Client: What surface of the target does this binder cover?

Consultant: A long helical face of the plant protein BnaC08g15010D, rich in leucine, valine and alanine, with tyrosines and charged residues among them. The 91-residue minibinder lays its fourth helix along that face, with further contacts from its other helices. The structures and binding changes discussed here all come from computer prediction, and none is a laboratory measurement.

Client: The target sequence is: MTRVALLLFSSIFSVSDDLRRGSMERSKSFFKALHELKNLRPQLYSAADYCEKSYLHSEQKQMVLDNLKEYTVKALVNVVDHLGTVASKLTNLFDQQSSDVSTMELRASCVSQVNKTGIH

The starting binder is: DDAVDALLALVADDDDDDDDVEAFLKLKDKLVALVDDDDGDDVLAKIFKSVVDFASGGDDDEERIRTAKLLLRLLARFIGEKEEKLEKKAQ

A model of the two together, with the target as the first chain:
């Protein structure tokens, strides 16, 4: 095996390892965002259960209603924002995987071409 | 349509109108992108109806509490349906 072929194989291995690490980081980012989205569910159910009790026990009922209005609007915005983030990270994961595969195919083709020119 | 207008009116009544309006417009764009799937439309329509009912609840405080409670539970259900779908797509 020539030194040139060894260096090309090492380069392909290094790129493959970098692509694997990048894919793992993007996968971790997606599942972290998904976990954060899942955590909103019990918070929303808890708020729904608690809002009536908070109103009934409050001496400042109008303040509770005003705070509930603000909370509910912000909760809607927050839910949609988290859903959008998860969907965006999922799309990035699939798009980057396709690009990574194309990069590895290009480098493997280059190695194959060098071998062809070196045929004995 | 009517639910989106009611939500915009609700947000615009706050003291900090510019930030709330910008957040609502981004919310509308994100909702349209998320609703491209058929499965989410029924729950999302109920969410918008609940927002309209909440905004137009008037002086009946007990009705406003019930509407807010329903809206919060609908949001939690919407998350559950969408997270399950997104998790399946990732596998």
């Amino acid at each position: 095996m020539t030194r040139v072929a060894l260096l090309l194989f090492s380069s392909i291995f290094s790129v493959s390892d970098d692509l694997r690490r990048g894919s793992m980081e993007r996968s971790k980012s997606f599942f972290k965002a998904l976990h954060e989205l899942k955590n909103l569910r019990p918070q929303l159910y808890s708020a729904a259960d608690y809002c009536e009790k908070s109103y009934l026990h409050s001496e400042q009922k109008q303040m509770v209603l005003d705070n509930l209005k603000e909370y509910t609007v912000k909760a809607l915005v927050n839910v949609v924002d988290h859903l959008g983030t998860v969907a965006s990270k999922l799309t990035n994961l699939f798009d980057q995987q396709s690009s990574d595969v194309s990069t590895m195919e290009l480098r493997a083709s280059c190695v194959s071409q060098v071998n062809k020119t070196g045929i004995h | 349509d009517d639910a989106v207008d009611a939500l915009l009116a609700l947000v615009a009544d706050d003291d900090d109108d510019d930030d709330d309006v910008e957040a609502f417009l981004k919310l509308k764009d994100k909702l349209v992108a998320l609703v491209d799937d058929d499965d989410g439309d029924d729950v999302l329509a109920k969410i918008f109806k609940s927002v309209v009912d909440f905004a137009s609840g008037g002086d009946d405080d007990e009705e406003r509490i019930r509407t807010a409670k329903l809206l919060l539970r609908l949001l939690a259900r919407f998350i559950g349906e969408k997270e399950e779908k997104l998790e399946k797509k990732a596998q």

The first step puts glycine in place of Leu31, lysine in place of Leu34 and tryptophan in place of Phe54. How does the binder fare?

Consultant: Those residues touch the target's Val80, Leu83 and Lys69, respectively. The set is predicted to be tolerated without benefit, so the starting design remains the current lead. Trp54 spreads across target Leu68, Lys69 and Thr72, while Gly31 and Lys34 make little or no contact. Gains and losses may cancel.

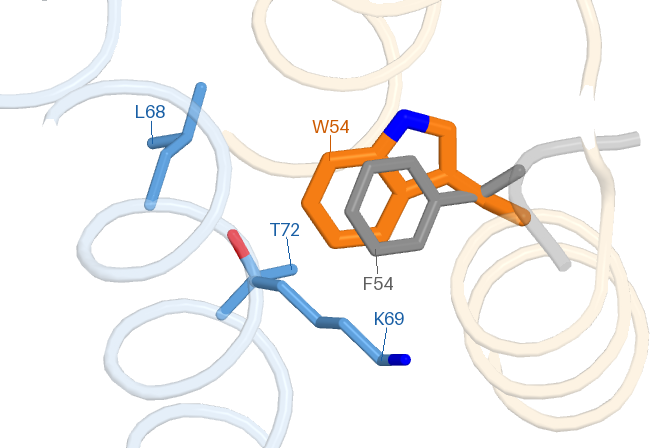
Tryptophan in place of Phe54, with the old side chain gray, the new one orange, and target Leu68, Lys69 and Thr72 blue. In every panel, a dashed line is a polar contact in that particular model; a bond that most other predictions lack is treated as absent in the text.

Client: What about histidine in place of Ile65, lysine in place of Ala76, arginine in place of Ile79 and alanine in place of Glu87?

Consultant: Ile65 meets target Cys51, Glu52, Tyr55 and Leu65. Ala76 sits against target Leu44 and Tyr45, with a backbone hydrogen bond to Arg41. Ile79 nestles among target Leu37, Leu40, Arg41 and Val79, and Glu87 forms a salt bridge with target Lys38. The combination is predicted to be severely damaging, leaving no reliable binding arrangement. Long, charged side chains probably suit the largely nonpolar sites at 76 and 79 poorly.

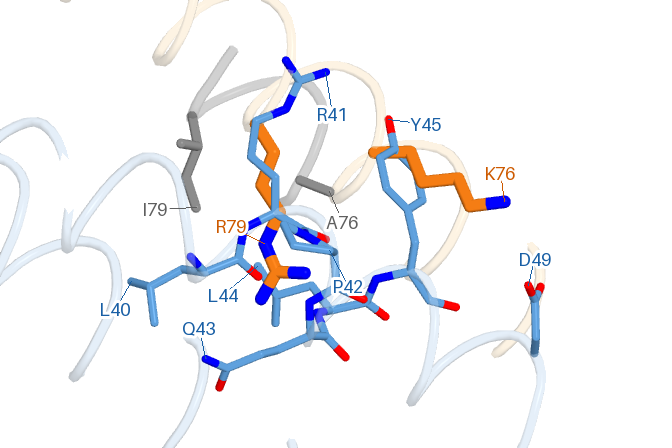
Arginine in place of Ile79 and lysine in place of Ala76, overlaid on the earlier pose near target Leu40, Arg41, Leu44 and Tyr45.

Client: And valine in place of Leu10, with phenylalanine in place of Leu31?

Consultant: Leu10 touches target Lys69 and Val73, and Leu31 touches target Val80. This pair is computed to be neutral and is not kept. Val10 has no lasting contact and Phe31 only grazes Val80, suggesting that neither leucine is essential.

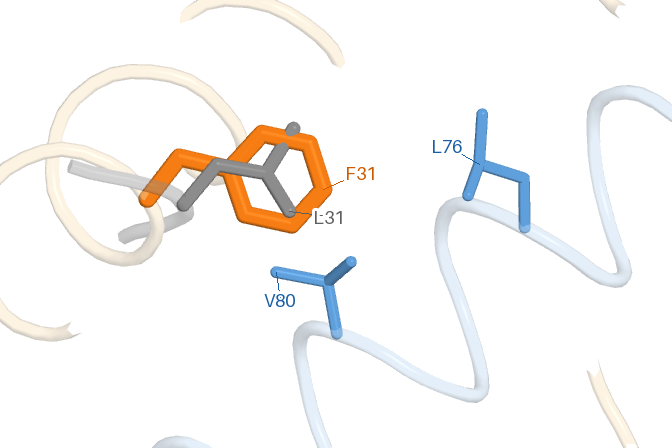
Phenylalanine in place of Leu31, beside target Leu76 and Val80.

Client: Next is valine in place of Ala76, methionine in place of Ile79 and tyrosine in place of Lys82.

Consultant: Ala76 and Ile79 both adjoin target Arg41, while Lys82 leans on target Leu83. The result is computed to be strongly unfavorable, and the binder's placement becomes uncertain. No charge is introduced, so size or shape may be the problem.

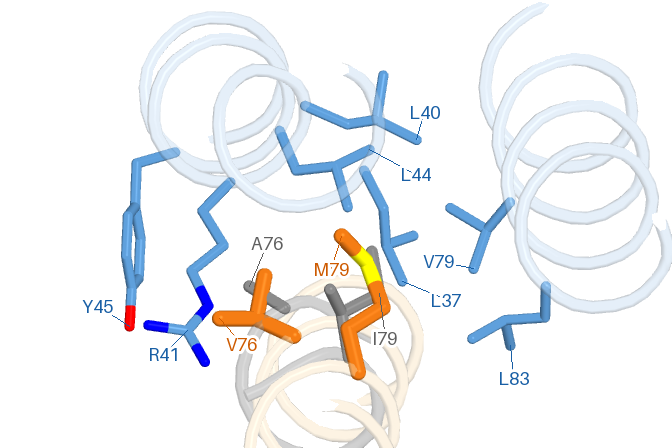
Methionine in place of Ile79 and valine in place of Ala76, near target Leu37, Arg41, Leu44 and Tyr45.

Client: How about tryptophan in place of Arg73, phenylalanine in place of Ile79 and tryptophan in place of Leu86?

Consultant: Arg73 lies against target Tyr45 and Ala48 and pairs with Asp49. Ile79 fills its leucine-lined site, and Leu86 touches target Val86. These substitutions are predicted to be very damaging, with no dependable complex. Crowding by the rings and loss of the salt bridge are both plausible causes.

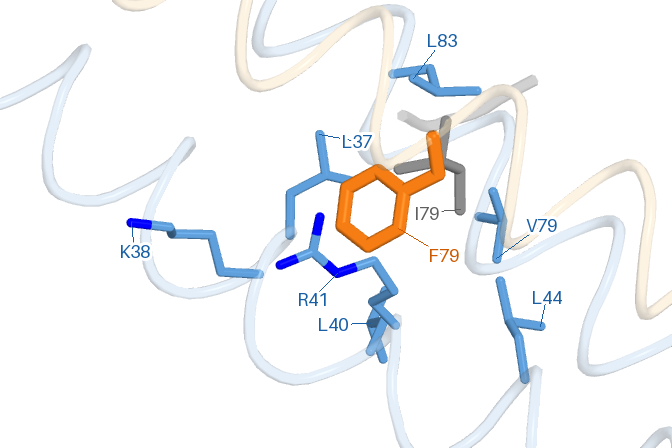
Phenylalanine in place of Ile79, among target Leu37, Leu40, Arg41 and Val79.

Client: What follows from phenylalanine in place of Val11, glutamate in place of Lys69, lysine in place of Leu72 and tyrosine in place of Ile79?

Consultant: Val11 brushes target Val73. The binder's Lys69 touches target Ala48 and Cys51 and pairs with Glu52. Leu72 rests on target Ala47, Ala48 and Tyr71, two turns before Ile79 meets target Leu40. The step is computed to be highly unfavorable, and its contacts cannot be trusted. Glu69 may repel target Glu52, while Lys72 would bring charge into a nonpolar patch.

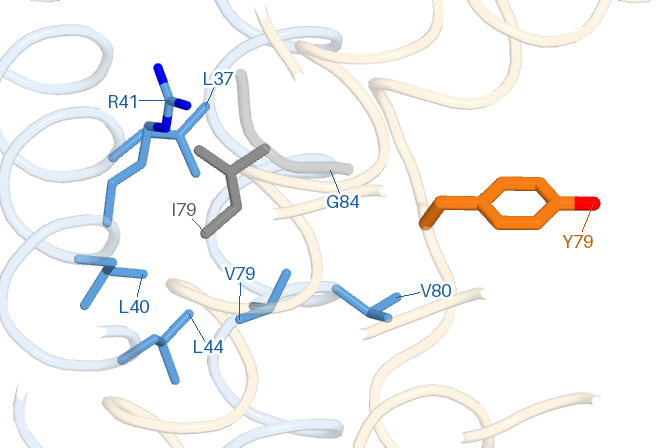
Tyrosine in place of Ile79, overlaid on the earlier pose near target Leu37, Leu40 and Val79.

Client: Suppose the binder has leucine in place of Phe54, methionine in place of Ile65, valine in place of Leu72 and valine in place of Ala76.

Consultant: Their target partners include Lys69, Tyr55, Tyr71 and Leu44, in that order. The set is predicted to be severely damaging, with no settled docking. Every replacement is nonpolar, so hydrophobicity alone appears insufficient. Valine also favors helices less than leucine or alanine does.

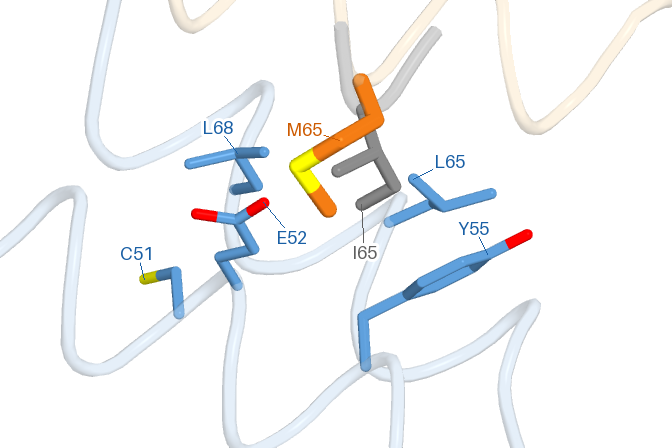
Methionine in place of Ile65, near target Cys51, Glu52, Tyr55 and Leu65.

Client: What of tryptophan in place of Phe54, with lysine in place of Leu75?

Consultant: Phe54 contacts target Lys69, and Leu75 contacts target Leu76. The pair is computed to be strongly unfavorable, leaving the interface unresolved. Since Trp54 appears in an earlier tolerated set, the likelier cause is lysine's charge at a leucine-to-leucine contact.

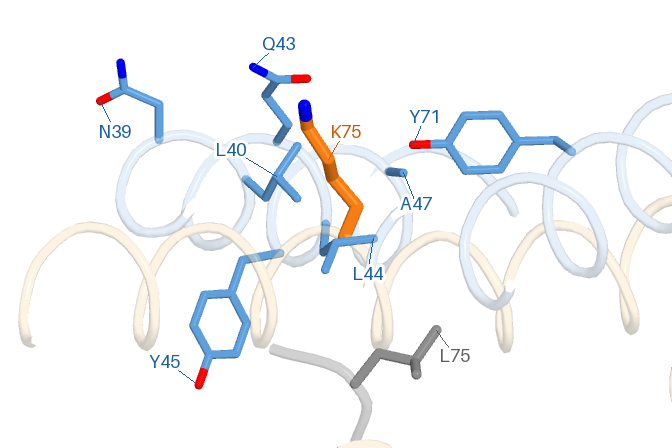
Lysine in place of Leu75, overlaid on the earlier pose with target Leu40, Leu44 and Tyr71.

Client: And glutamine in place of Ile65, with aspartate in place of Ala76?

Consultant: Ile65 sits by target Cys51 and Tyr55, and Ala76 by target Leu44 and Tyr45. This is predicted to be very damaging, and no credible arrangement emerges. Burying polar groups without partners to replace their water could explain it.

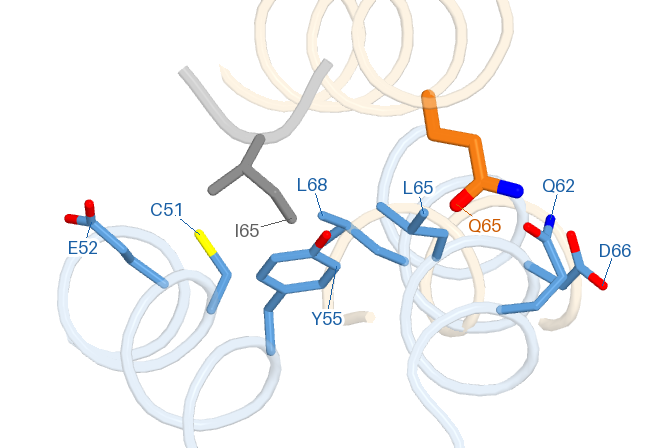
Glutamine in place of Ile65, overlaid on the earlier pose near target Cys51, Tyr55 and Leu65.

Client: Then histidine in place of Lys69 and proline in place of Ala76?

Consultant: Binder Lys69 supplies the salt bridge to target Glu52, and Ala76 the backbone bond to target Arg41. Replacing both is computed to be highly unfavorable, with the binder's position left in doubt. Proline probably distorts the fourth helix, and mostly uncharged histidine is a weak partner for glutamate.

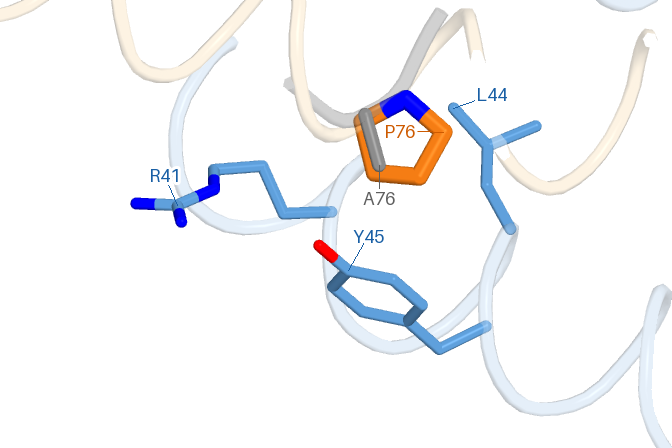
Proline in place of Ala76, beside target Arg41, Leu44 and Tyr45.

Client: What happens with leucine in place of Asp20 and valine in place of Glu83?

Consultant: Asp20 has no consistent partner, and Glu83 lies against target Lys38. The pair is predicted to be advantageous and becomes the current lead. Leu20 reaches target Val73, while Val83 meets target Leu34 and Leu37 as well as Lys38. Covering more nonpolar surface probably outweighs a lost salt bridge between binder Lys30 and target Asp81, though either substitution could be responsible.

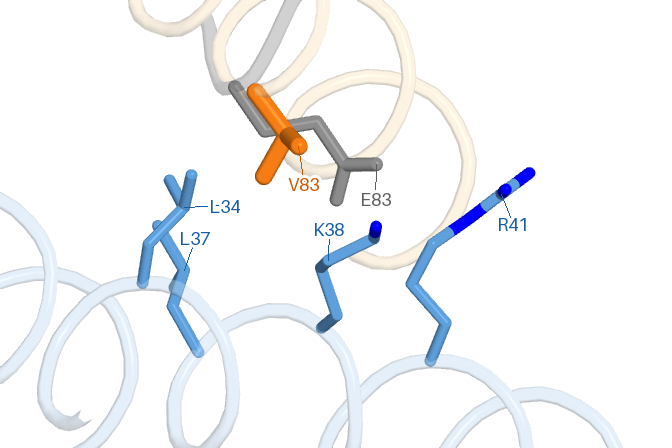
Valine in place of Glu83, near target Leu34, Leu37 and Lys38.

Client: On that lead, what about methionine in place of Leu7, glutamine in place of Leu72, glutamate in place of Arg73 and glutamine in place of Phe78?

Consultant: Leu7 now touches target Val77, Leu72 the patch around target Tyr71, and Phe78 target Leu83, while Arg73 pairs with target Asp49. The step is computed to be strongly unfavorable and yields no trustworthy complex. Two nonpolar contacts turn polar and an attraction may become a repulsion, any of which could contribute.

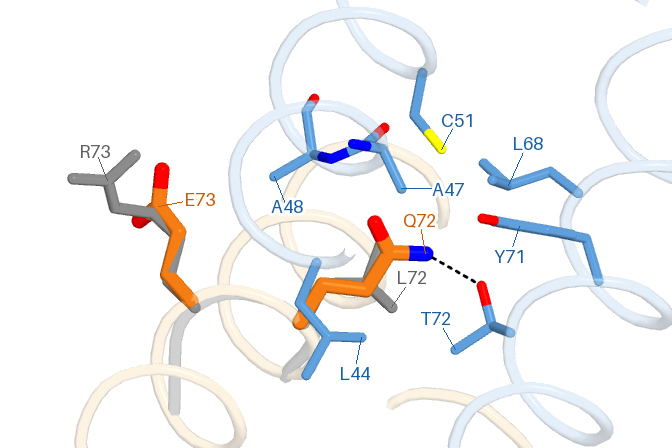
Glutamine in place of Leu72 and glutamate in place of Arg73, near target Ala47, Ala48 and Tyr71.

Client: And glutamine in place of Leu7, glycine in place of Lys69, glutamate in place of Leu72 and proline in place of Ile79?

Consultant: Their target partners include Val77, Glu52, Tyr71 and Leu40, respectively. Together the substitutions are predicted to be severely damaging, with no clear binding mode. Glycine and proline likely destabilize the helix, and glutamate would face nonpolar surface.

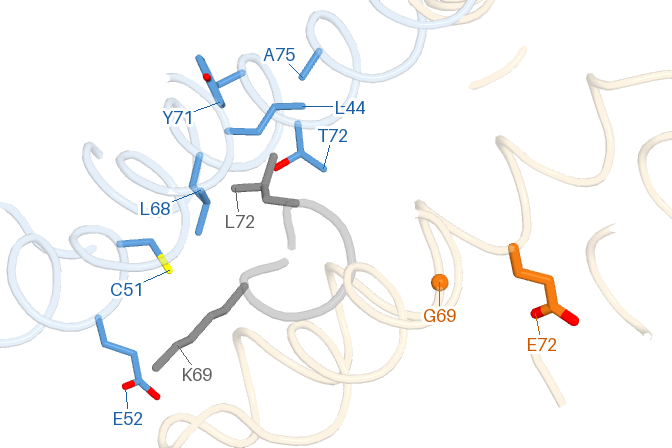
Glutamate in place of Leu72 and glycine in place of Lys69, overlaid on the earlier pose near target Cys51, Glu52 and Tyr71.

Client: Next comes methionine in place of Phe24, isoleucine in place of Ala68 and glutamine in place of Lys82.

Consultant: Phe24 touches target Leu76, Ala68 touches target Leu68, and Lys82 now only skims target Leu83. This set is computed to be favorable and is carried forward. Met24 adds target Val73, which Leu20 releases, and Ile68 adds target Lys69. Gln82 remains marginal, while binder Phe54 gains target Thr72 and Val73. Fuller packing in this region may explain the shared gain.

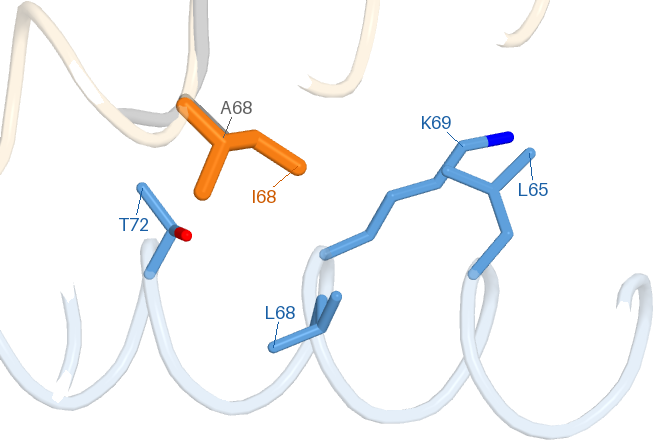
Isoleucine in place of Ala68, beside target Leu65, Leu68, Lys69 and Thr72.

Client: How about serine in place of Leu34 and proline in place of Leu72?

Consultant: The binder's Leu34 covers target Val80, Leu83 and Gly84, and Leu72 covers target Ala47, Ala48 and Tyr71. The change is predicted to be very damaging, and the binder cannot be placed reliably. Lost packing and a kinked helix are reasonable suspects.

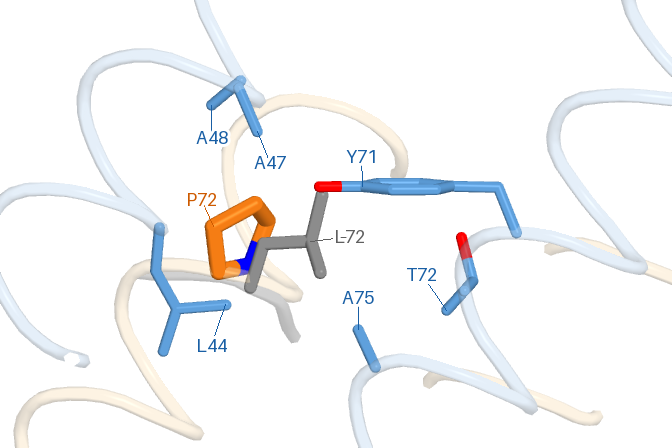
Proline in place of Leu72, near target Ala47, Ala48 and Tyr71.

Client: What of alanine in place of Leu27, glutamine in place of Arg64, valine in place of Ile65 and glutamate in place of Gly80?

Consultant: Leu27 touches target Leu76 and Val77, and Arg64 lies against the similarly charged target Lys69. Ile65 sits by target Tyr55, and Gly80 hardly reaches target Arg41. The combination is predicted to be advantageous, so all four join the current lead. Gln64 hydrogen-bonds to target Lys69, and Glu80 lies along target Arg41 and hydrogen-bonds to Tyr45. Ala27 and Val65 keep part of their packing, while Ala76 loses its backbone bond to the target. Relieved repulsion, new hydrogen bonds and a steadier helix without glycine may all help.

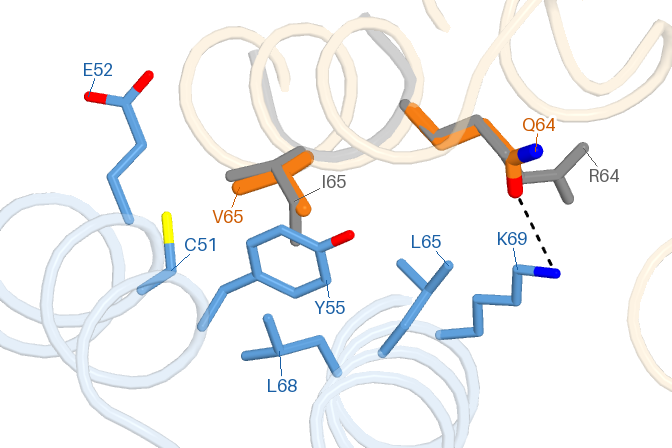
Valine in place of Ile65 and glutamine in place of Arg64, near target Cys51, Tyr55, Leu65 and Lys69.

Client: And leucine in place of Phe48, with lysine in place of Leu86?

Consultant: Phe48 has no regular contact with the target, while Leu86 touches target Leu34 and Val86. The pair is computed to be favorable and is retained. Leu48 stays off the interface, Lys86 keeps only Val86, binder Phe54 picks up target Thr72 again, and binder Glu87 loses its salt bridge to target Lys38. These contacts do not explain the gain.

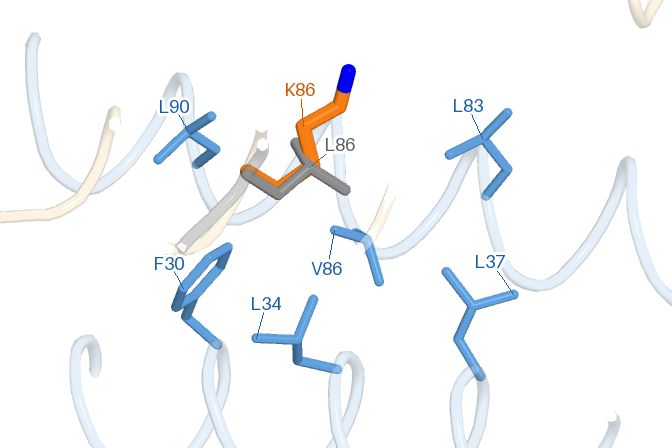
Lysine in place of Leu86, near target Leu34, Val86 and Leu90.

Client: What about alanine in place of Val11 and valine in place of Ala90?

Consultant: Val11 now rests on target Val73 and Lys74, and Ala90 on target Phe30. The step is predicted to be tolerated, with essentially no change, so the current lead stands. Val90 adds target Phe31, while Ala11 merely brushes target Glu70 and Lys74, perhaps an even trade.

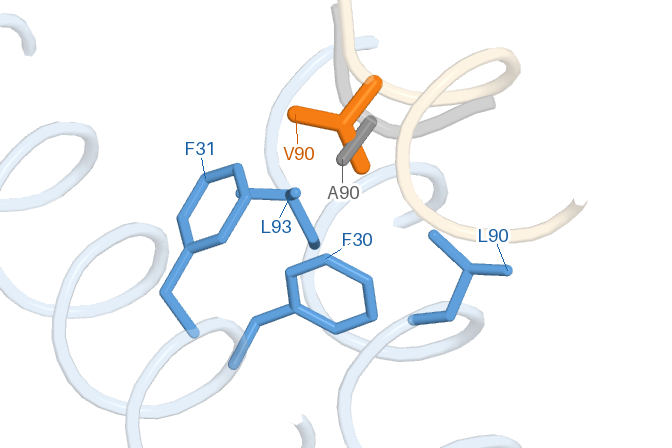
Valine in place of Ala90, beside target Phe30 and Phe31.

Client: Which design is best overall?

Consultant: The one carrying Leu20, Met24, Ala27, Leu48, Gln64, Val65, Ile68, Glu80, Gln82, Val83 and Lys86. Its predicted binding is far better than the starting design's, and its interface is modelled with confidence.

Its sequence is: DDAVDALLALVADDDDDDDLVEAMLKAKDKLVALVDDDDGDDVLAKILKSVVDFASGGDDDEEQVRTIKLLLRLLARFIEEQVEKKEKKAQ

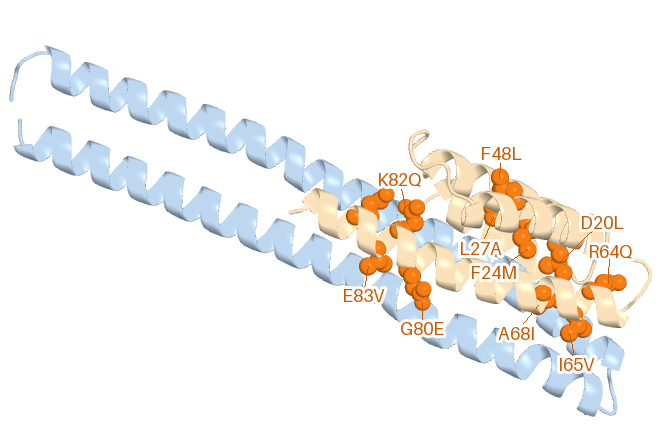
The whole final complex, with the target pale blue, the binder pale orange and side chains that differ from the start as orange spheres.

Client: So what does this target want from a binder?

Consultant: The predictions favor an unbroken fourth helix with closely fitting nonpolar residues: Leu72, Leu75, a small Ala76 and Ile79. Val65, Ile68, Phe78 and Val83 extend that strip, supported by Leu20, Met24, Leu34 and Phe54 from the binder's other helices. Along the edges they favor complementary polar groups, with binder Lys69 and Arg73 facing target Glu52 and Asp49, neutral Gln64 beside target Lys69, and Glu80 reaching target Tyr45. Binder positions 10, 11, 31 and 90 appear more forgiving.

The predictions argue against proline, buried charge or reshaped side chains in the middle of the strip. Every strongly unfavorable step alters at least one of binder positions 72, 75, 76 and 79. None is changed alone, so their individual importance is an inference, but they are the first residues to preserve.